Student: The target is a rhodanese domain-containing protein from Pseudomonadota.

Target sequence: MSDKILHELSPTEVKAKMDAGEVVVIDVREPREYGAERIPGAFNFPLSTFDASALPTGGKPVILHCGVGKRSAMAAQKCFDGGAAEATHMAGGLGEWKQAGLPLIVTDPETGQPELKG

Starting nanobody sequence: QVQLVESGGGMVQPGGSLRLSCAASGFSGRILFDSWVRRAPGKGPEWVSDIDDDGGDTYYADSVKGRFTISRDNAKNTLYLQMNSLKPEDTALYYCVKANLESGRMRHSWGQGTQVTVSS

Here is the predicted structure of the unmutated complex.
Amino acid sequence: MSDKILHELSPTEVKAKMDAGEVVVIDVREPREYGAERIPGAFNFPLSTFDASALPTGGKPVILHCGVGKRSAMAAQKCFDGGAAEATHMAGGLGEWKQAGLPLIVTDPETGQPELKG
Amino acid sequence: QVQLVESGGGMVQPGGSLRLSCAASGFSGRILFDSWVRRAPGKGPEWVSDIDDDGGDTYYADSVKGRFTISRDNAKNTLYLQMNSLKPEDTALYYCVKANLESGRMRHSWGQGTQVTVSS
């Protein structure tokens, strides 16, 4: 089995699954990126220190995401290296999430105050 | 036809430098990321470095951090590995690897490898 399955979900599909409580969304961007803007309810597990065995699944399927969908594919590979047969990420990452007008927490860099947008 | 062609290997003294290249052609599906992987004599594959081919984010194995730099030239569809301060333990066959997504499957395409030998 040389190939592994990487499922892609659109931002709208991810939003629906989050609203239903069906998934855990993992943001693999660096902490500075996550702190500046992020999906409400997503957890930050930076790719730079990513450990697939430590993912906080809580018994739910994990959806990985990043800015554009490339770093989350790298994170999926780390999951495959750890023995997973399948992984799921959000196609287009945060970029497509924002284009779809979906909710986003944005932090004012001067005041440090988070605001919900979308 | 998927083709990956590595070049730039050779023999070099400890402390020396080499720059590897990997020219890519013939891919179908969507490219996700590029990697360098090496295989030392008598050992299995060892991951060296990843690069996000759209955003330039890079990641390195601890054994090469600070000495190796992965990069790419998108106009030429070419992946590079700049190797500085080379050590005898860097001796290996170096492969470029592309991960692409095709019909929900992450596939890995490998070149034939380019030999790097570090010895006095």

Tutor: Every structure and outcome here comes from computational prediction, not from measurement.

Student: With each chain numbered sequentially, what does the binder mutation Ile31Glu do?

Tutor: It is predicted to boost binding greatly, and this variant becomes the parent sequence. Both residues at this CDR1 position make a backbone hydrogen bond to target Lys70, so the contacts don't explain the gain. Plausibly, a negative side chain suits the neighborhood of that positive lysine.

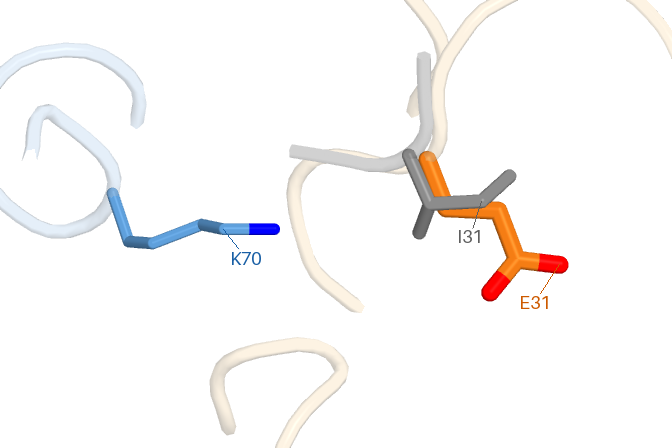
Ile31Glu beside target Lys70, with the old side chain in gray, the new one in orange and the target in blue. In every panel, a dashed line is a polar contact in that particular model; the description keeps to bonds found in a majority of the models.

Student: What about Arg30Lys, next door?

Tutor: Computed binding is essentially unchanged, so the parent sequence keeps Arg30. Either residue forms a salt bridge with target Glu8, suggesting that both positive side chains can serve here.

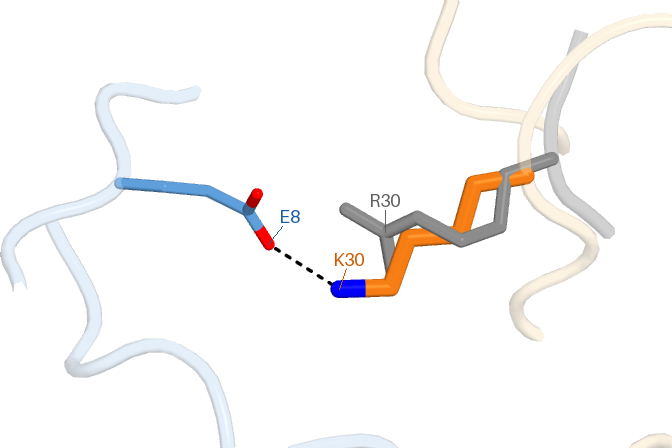
Arg30Lys beside target Glu8.

Student: How does Asp34Met/Met106Leu fare?

Tutor: It scores below the parent sequence. Binder position 34 has no stable contact either way. In CDR3, Leu106 keeps the backbone bond to target Lys4 and the packing against Gln77 and Phe80, but loses Ala73. Binder Glu31 also loses its bond to Lys70. Branched leucine may fit less well than flexible methionine, though neither mutation is tested alone.

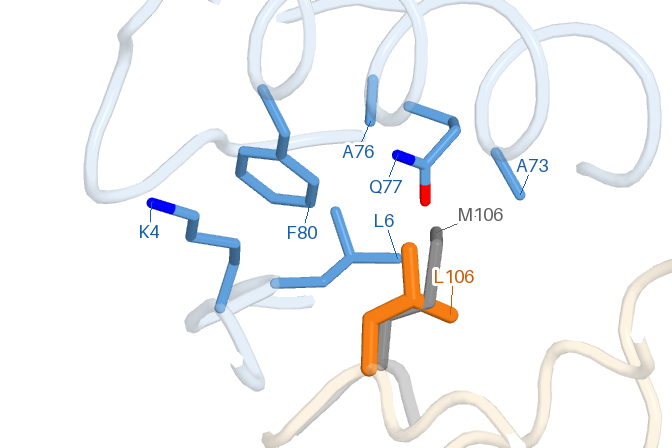
Met106Leu with target Lys4, Ala73, Gln77 and Phe80.

Student: And Arg30Asp/Tyr59Trp/Gly104Val?

Tutor: The predicted effect is strongly negative, and the binder cannot be placed reliably. Aspartate puts a negative charge where Arg30 pairs with target Glu8. Tryptophan may crowd the site of CDR2's Tyr59, against target Leu47, Ser48, Arg71 and Met74, while valine may strain the backbone where Gly104 bonds to target Leu6. Any of these could contribute.

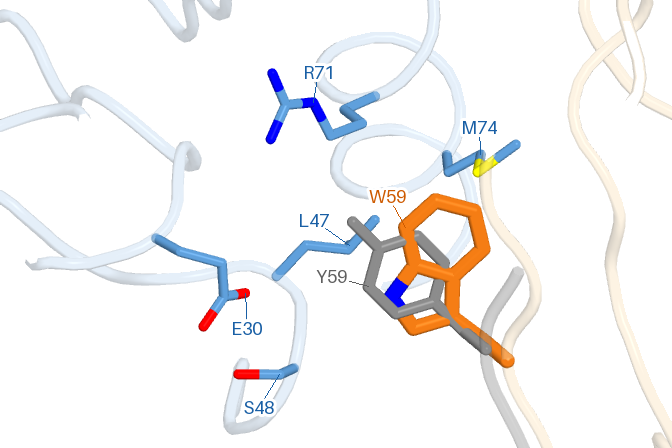
Tyr59Trp with target Leu47, Ser48, Arg71 and Met74.

Student: What happens with Phe33Thr/Met106Ser?

Tutor: Computed binding goes down sharply, leaving no trustworthy arrangement to inspect. In the parent sequence, both residues lie against a target helix: Phe33 on Ala73, Met74 and Gln77, and Met106 on Ala73, Gln77 and Phe80. Small polar replacements probably leave that surface poorly covered.

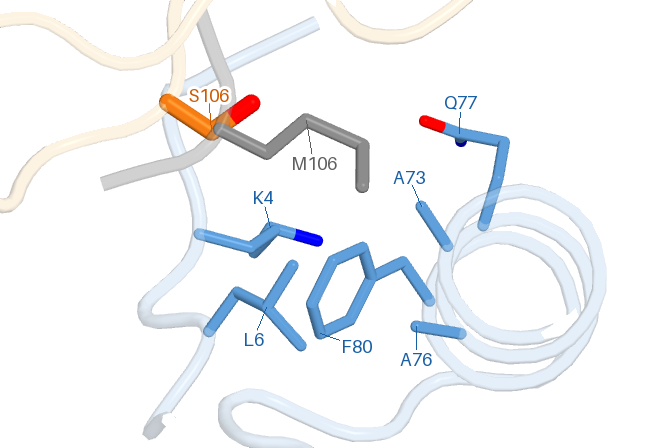
Met106Ser, overlaid on the parent's pose, with target Ala73, Gln77 and Phe80.

Student: What does Tyr59Trp/His108Glu do?

Tutor: It scores far below the parent sequence, and its position on the target is uncertain. Besides enlarging residue 59, it replaces the CDR3 histidine that hydrogen-bonds to target Gln77. Glutamate might be repelled by target Asp3 nearby, but its effect cannot be separated from the tryptophan's.

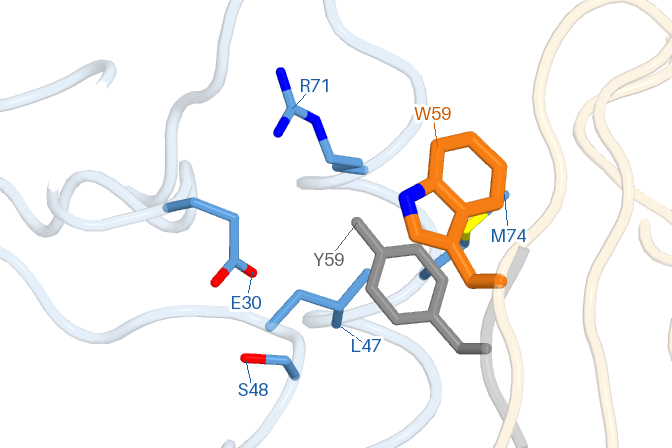
Tyr59Trp amid target Glu30, Leu47, Ser48, Arg71 and Met74.

Student: How about Phe33Ala/Leu101Asp?

Tutor: This pair is predicted to diminish binding greatly, with no dependable model of the complex. Alanine removes the ring that rests on the target helix. Aspartate replaces a CDR3 leucine lying against target Leu6 and Glu8, where a negative charge would probably suit neither the hydrophobic neighbor nor the acidic one.

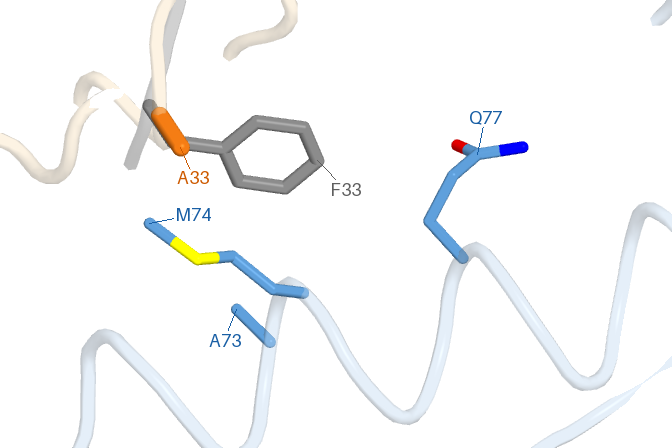
Phe33Ala, superimposed on the parent's pose, with target Ala73, Met74 and Gln77.

Student: What does Asp52Phe do by itself?

Tutor: The modelled interface deteriorates. In CDR2, Asp52 touches only target Lys70, whereas phenylalanine also reaches Leu47, Arg71 and Met74. Yet binder Glu31 loses its bond to Lys70, Tyr59 trades target Met74 for a hydrogen bond to target Glu30, and binder Asp57 approaches the like charge of target Glu33. The ring seems to gain its contacts at its neighbors' expense.

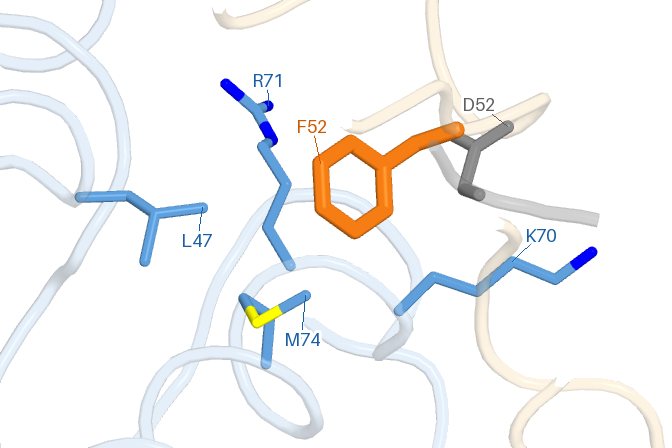
Asp52Phe with target Leu47, Lys70, Arg71 and Met74.

Student: And Asp52Asn/Tyr59His?

Tutor: The predicted effect is negative. Asn52 shifts from target Lys70 to Met74, and His59 retains only Leu47 of the tyrosine's partners. Binder Glu31, Phe33 and Asp50 lose contacts too. Removing a charge near Lys70 and shrinking the ring may both loosen the fit.

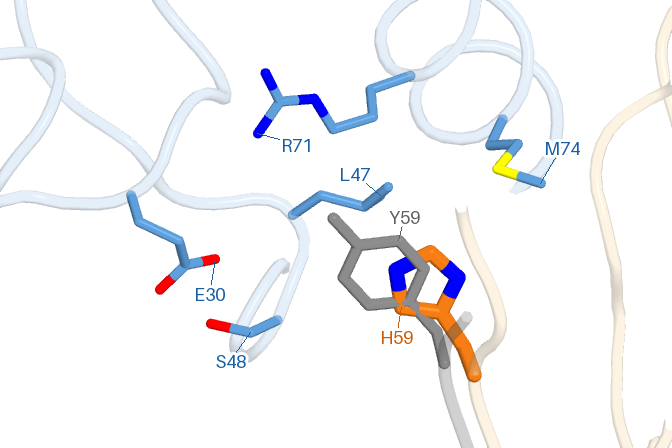
Tyr59His with target Leu47, Ser48, Arg71 and Met74.

Student: What is the effect of Phe33Tyr?

Tutor: Computed binding goes down steeply. The ring still meets target Ala73 and Met74 but no longer Gln77. Since the only addition is a hydroxyl, I infer that this site lacks either room or a hydrogen-bond partner for it.

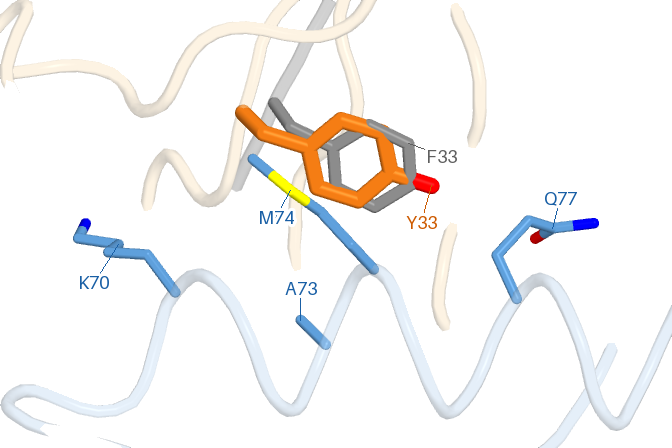
Phe33Tyr with target Lys70, Ala73, Met74 and Gln77.

Student: Where does Leu32Gln/Asp52Glu/Arg107Glu land?

Tutor: It scores far below the parent sequence, without a reliable docking position. Glutamine makes Leu32's contact with target Ala73 polar, and Glu52 lengthens the side chain beside target Lys70. Glu107 reverses the charge that pairs with target Asp3. Repulsion there is plausible, but the three effects are entangled.

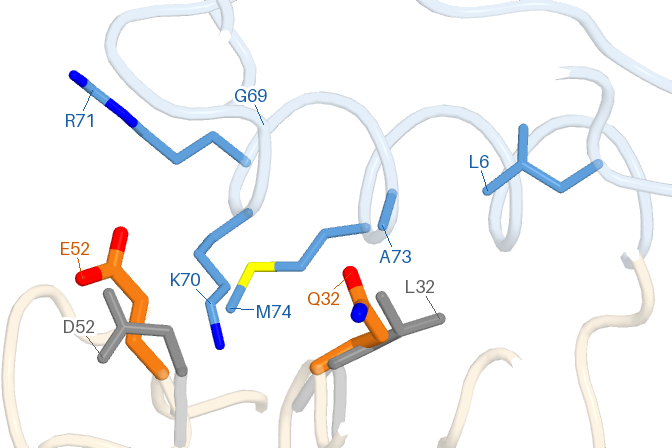
Leu32Gln/Asp52Glu with target Leu6, Lys70, Ala73 and Met74.

Student: What about Thr58Ala/Ala99Val/Gly104Asn?

Tutor: The modelled interface improves, and all three mutations enter the parent sequence. Binder positions 58 and 99 make no lasting target contact before or after, and Asn104 keeps glycine's backbone bond to target Leu6. Binder Met106 moves off target Ala73 and Gln77 and onto Leu6. CDR3 may settle differently, but no single mutation can take the credit.

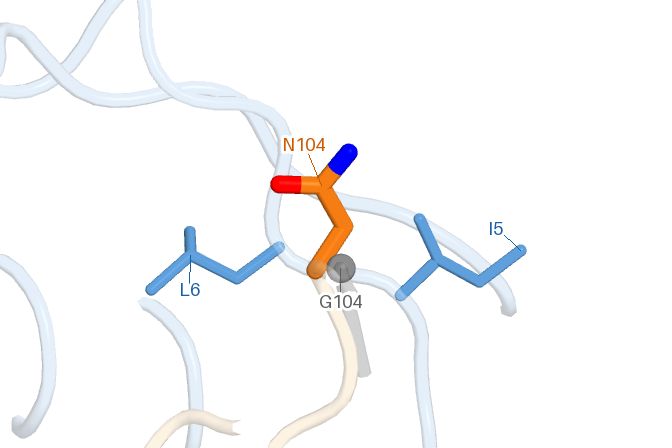
Gly104Asn beside target Ile5 and Leu6.

Student: How does Leu32Tyr/Tyr59Met compare with that parent sequence?

Tutor: Its predicted effect is strongly negative. Tyr32 keeps target Ala73, reaches Leu6 and hydrogen-bonds to Glu8 and His89, while binder Leu101 loses Leu6. Met59 touches target Leu47 and Lys78, giving up Ser48, Arg71 and Met74. The new bonds apparently cannot make up for the disrupted packing.

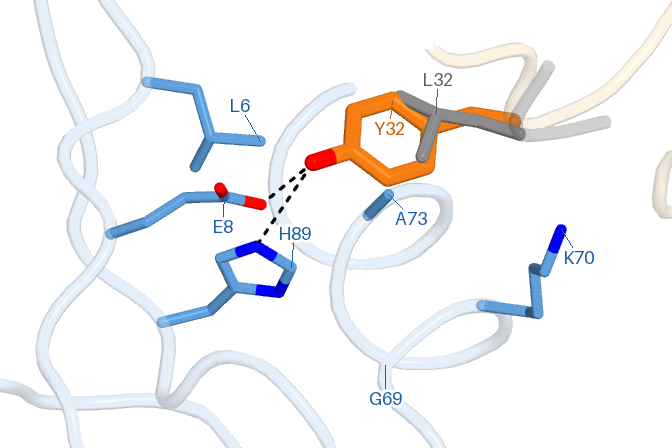
Leu32Tyr with target Leu6, Glu8, Ala73 and His89.

Student: And Asp34Met/Glu102Leu/Met106Tyr?

Tutor: The modelled interface deteriorates badly. Binder positions 34 and 102 still have no stable partner. Tyr106 keeps methionine's contacts and adds others, including a hydrogen bond to target Gln77, but binder Glu31, Asp57 and Tyr59 lose contacts with Lys70, Arg71 and Ser48, respectively. The bulkier ring may shift the other loops, though the accompanying mutations could matter too.

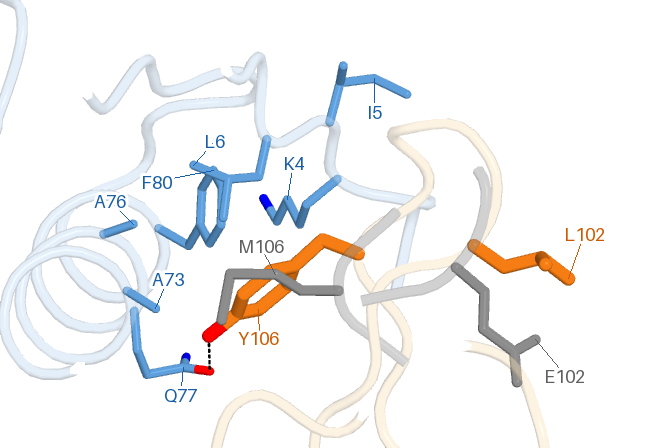
Glu102Leu/Met106Tyr with target Lys4, Leu6, Gln77 and Phe80.

Student: What comes of Arg30Lys/Asp50Trp/His108Ser?

Tutor: Computed binding goes down by a wide margin. Lys30 still pairs with target Glu8 and is neutral when tried alone, so suspicion falls on the others. Ser108 loses target Gln77. In CDR2, Trp50 keeps target Met74 and adds Lys78, while binder Asp57 loses its salt bridge to Arg71, perhaps through crowding.

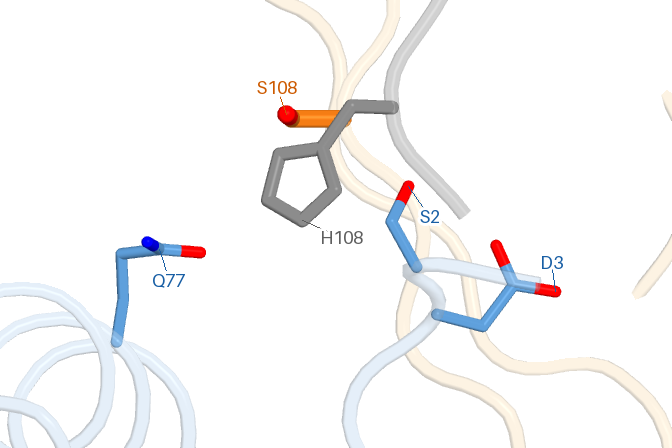
His108Ser with target Ser2, Asp3 and Gln77.

Student: What does Phe33Tyr/Asp50Leu do?

Tutor: It is predicted to diminish binding severely. Tyr33 exchanges target Gln77 for Lys70, and Leu50 touches target Met74 as aspartate does. Binder Glu31 and Asp57 lose their links to Lys70 and Arg71. Phe33Tyr is already very costly alone, so this says little about leucine.

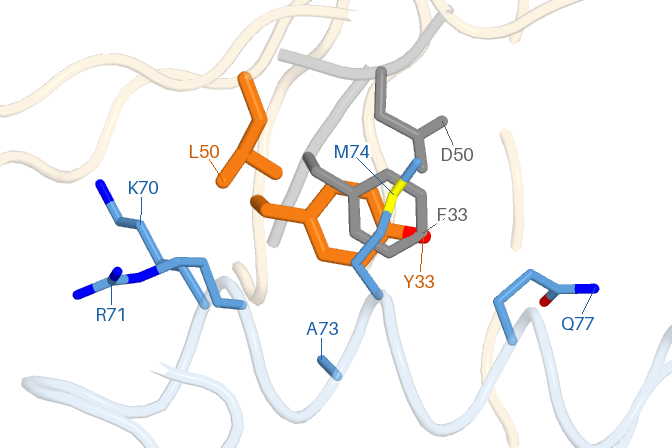
Phe33Tyr/Asp50Leu with target Lys70, Arg71, Ala73, Met74 and Gln77.

Student: How about Ser28Gly/His108Asn?

Tutor: Computed binding goes up, and both mutations join the parent sequence. Position 28 in CDR1 has no persistent target contact either way. Asn108 keeps the hydrogen bond to target Gln77 without histidine's packing against it, and binder Met106 regains Gln77. The smaller amide may leave methionine more room, although glycine could also help by changing CDR1's flexibility.

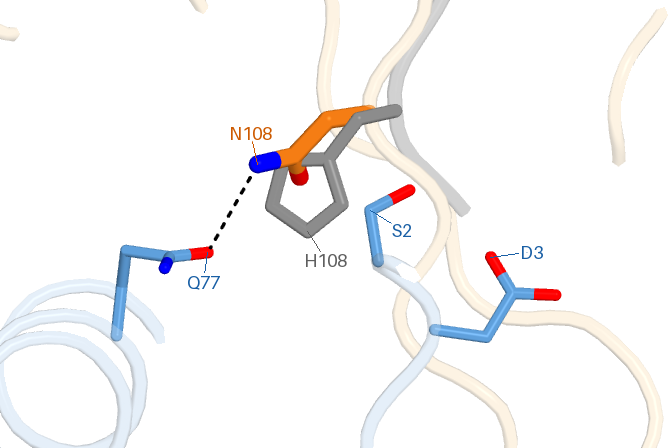
His108Asn with target Ser2, Asp3 and Gln77.

Student: What happens with Gly28Thr/Glu31Ile/Asn104Arg?

Tutor: This variant scores below the parent sequence. Thr28 makes no stable contact and Arg104 preserves the backbone bond to target Leu6, but Ile31 loses the bond to target Lys70. That agrees with the earlier preference for glutamate, without clearing the other two mutations.

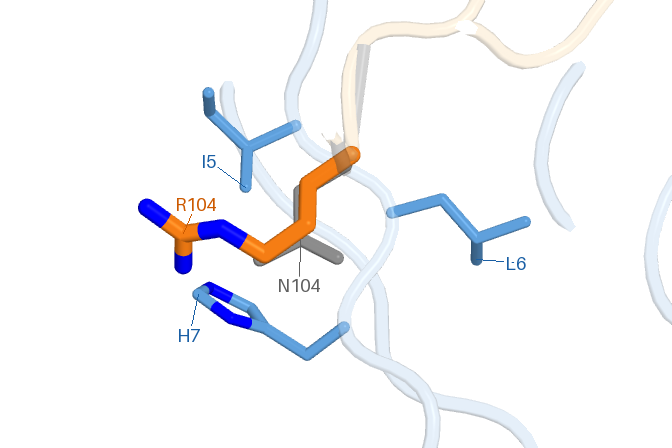
Asn104Arg beside target Ile5, Leu6 and His7.

Student: And Ser103Arg/Met106Leu?

Tutor: The predicted effect is negative. Neither residue at binder position 103 engages the target steadily. Leu106 holds target Lys4, Gln77 and Phe80 but loses Leu6, and binder Arg107 loses its salt bridge to Asp3. Leucine again covers less than methionine, a suggestive pattern, although it again has a companion mutation.

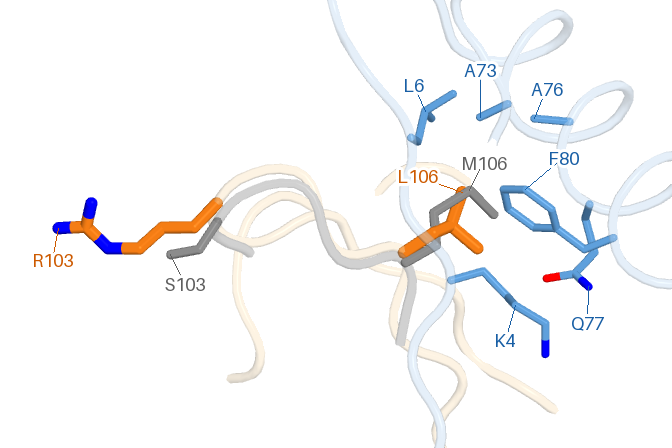
Ser103Arg/Met106Leu with target Lys4, Leu6, Gln77 and Phe80.

Student: Which design is best overall?

Tutor: The one carrying Ser28Gly/Ile31Glu/Thr58Ala/Ala99Val/Gly104Asn/His108Asn. It scores far above the starting nanobody, and its interface is predicted with confidence.

Final sequence: QVQLVESGGGMVQPGGSLRLSCAASGFGGRELFDSWVRRAPGKGPEWVSDIDDDGGDAYYADSVKGRFTISRDNAKNTLYLQMNSLKPEDTALYYCVKVNLESNRMRNSWGQGTQVTVSS

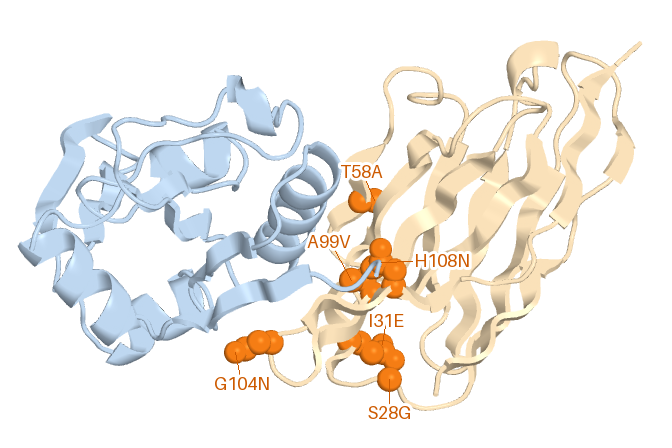
The whole final complex, with the target in pale blue, the binder in pale orange and side chains that differ from the start as orange spheres.

Student: So what does this target want from a binder?

Tutor: The predictions favor closely fitted packing on the target helix that runs through Ala73, Met74, Gln77 and Phe80, supplied by binder Leu32, Phe33, Tyr59 and a flexible Met106. The evidence is cleanest for Phe33, where even an added hydroxyl is costly.

Around that core, they favor complementary charges: acidic binder residues at 31, 52, 53 and 57 near target Lys70 and Arg71, arginine or lysine at 30 for target Glu8, and Arg107 for target Asp3. In CDR3, the backbones of 104 and 106 pair with the target strand at Leu6 and Lys4, and position 108 appears to need a side chain that hydrogen-bonds to Gln77, such as asparagine.

They argue against reversing those charges, shrinking the core residues, replacing Tyr59, or putting bulky rings at 50, 52 or 106, though much of that evidence comes from combined mutations. Extra contacts at one position repeatedly accompany lower predicted binding when established contacts elsewhere are lost.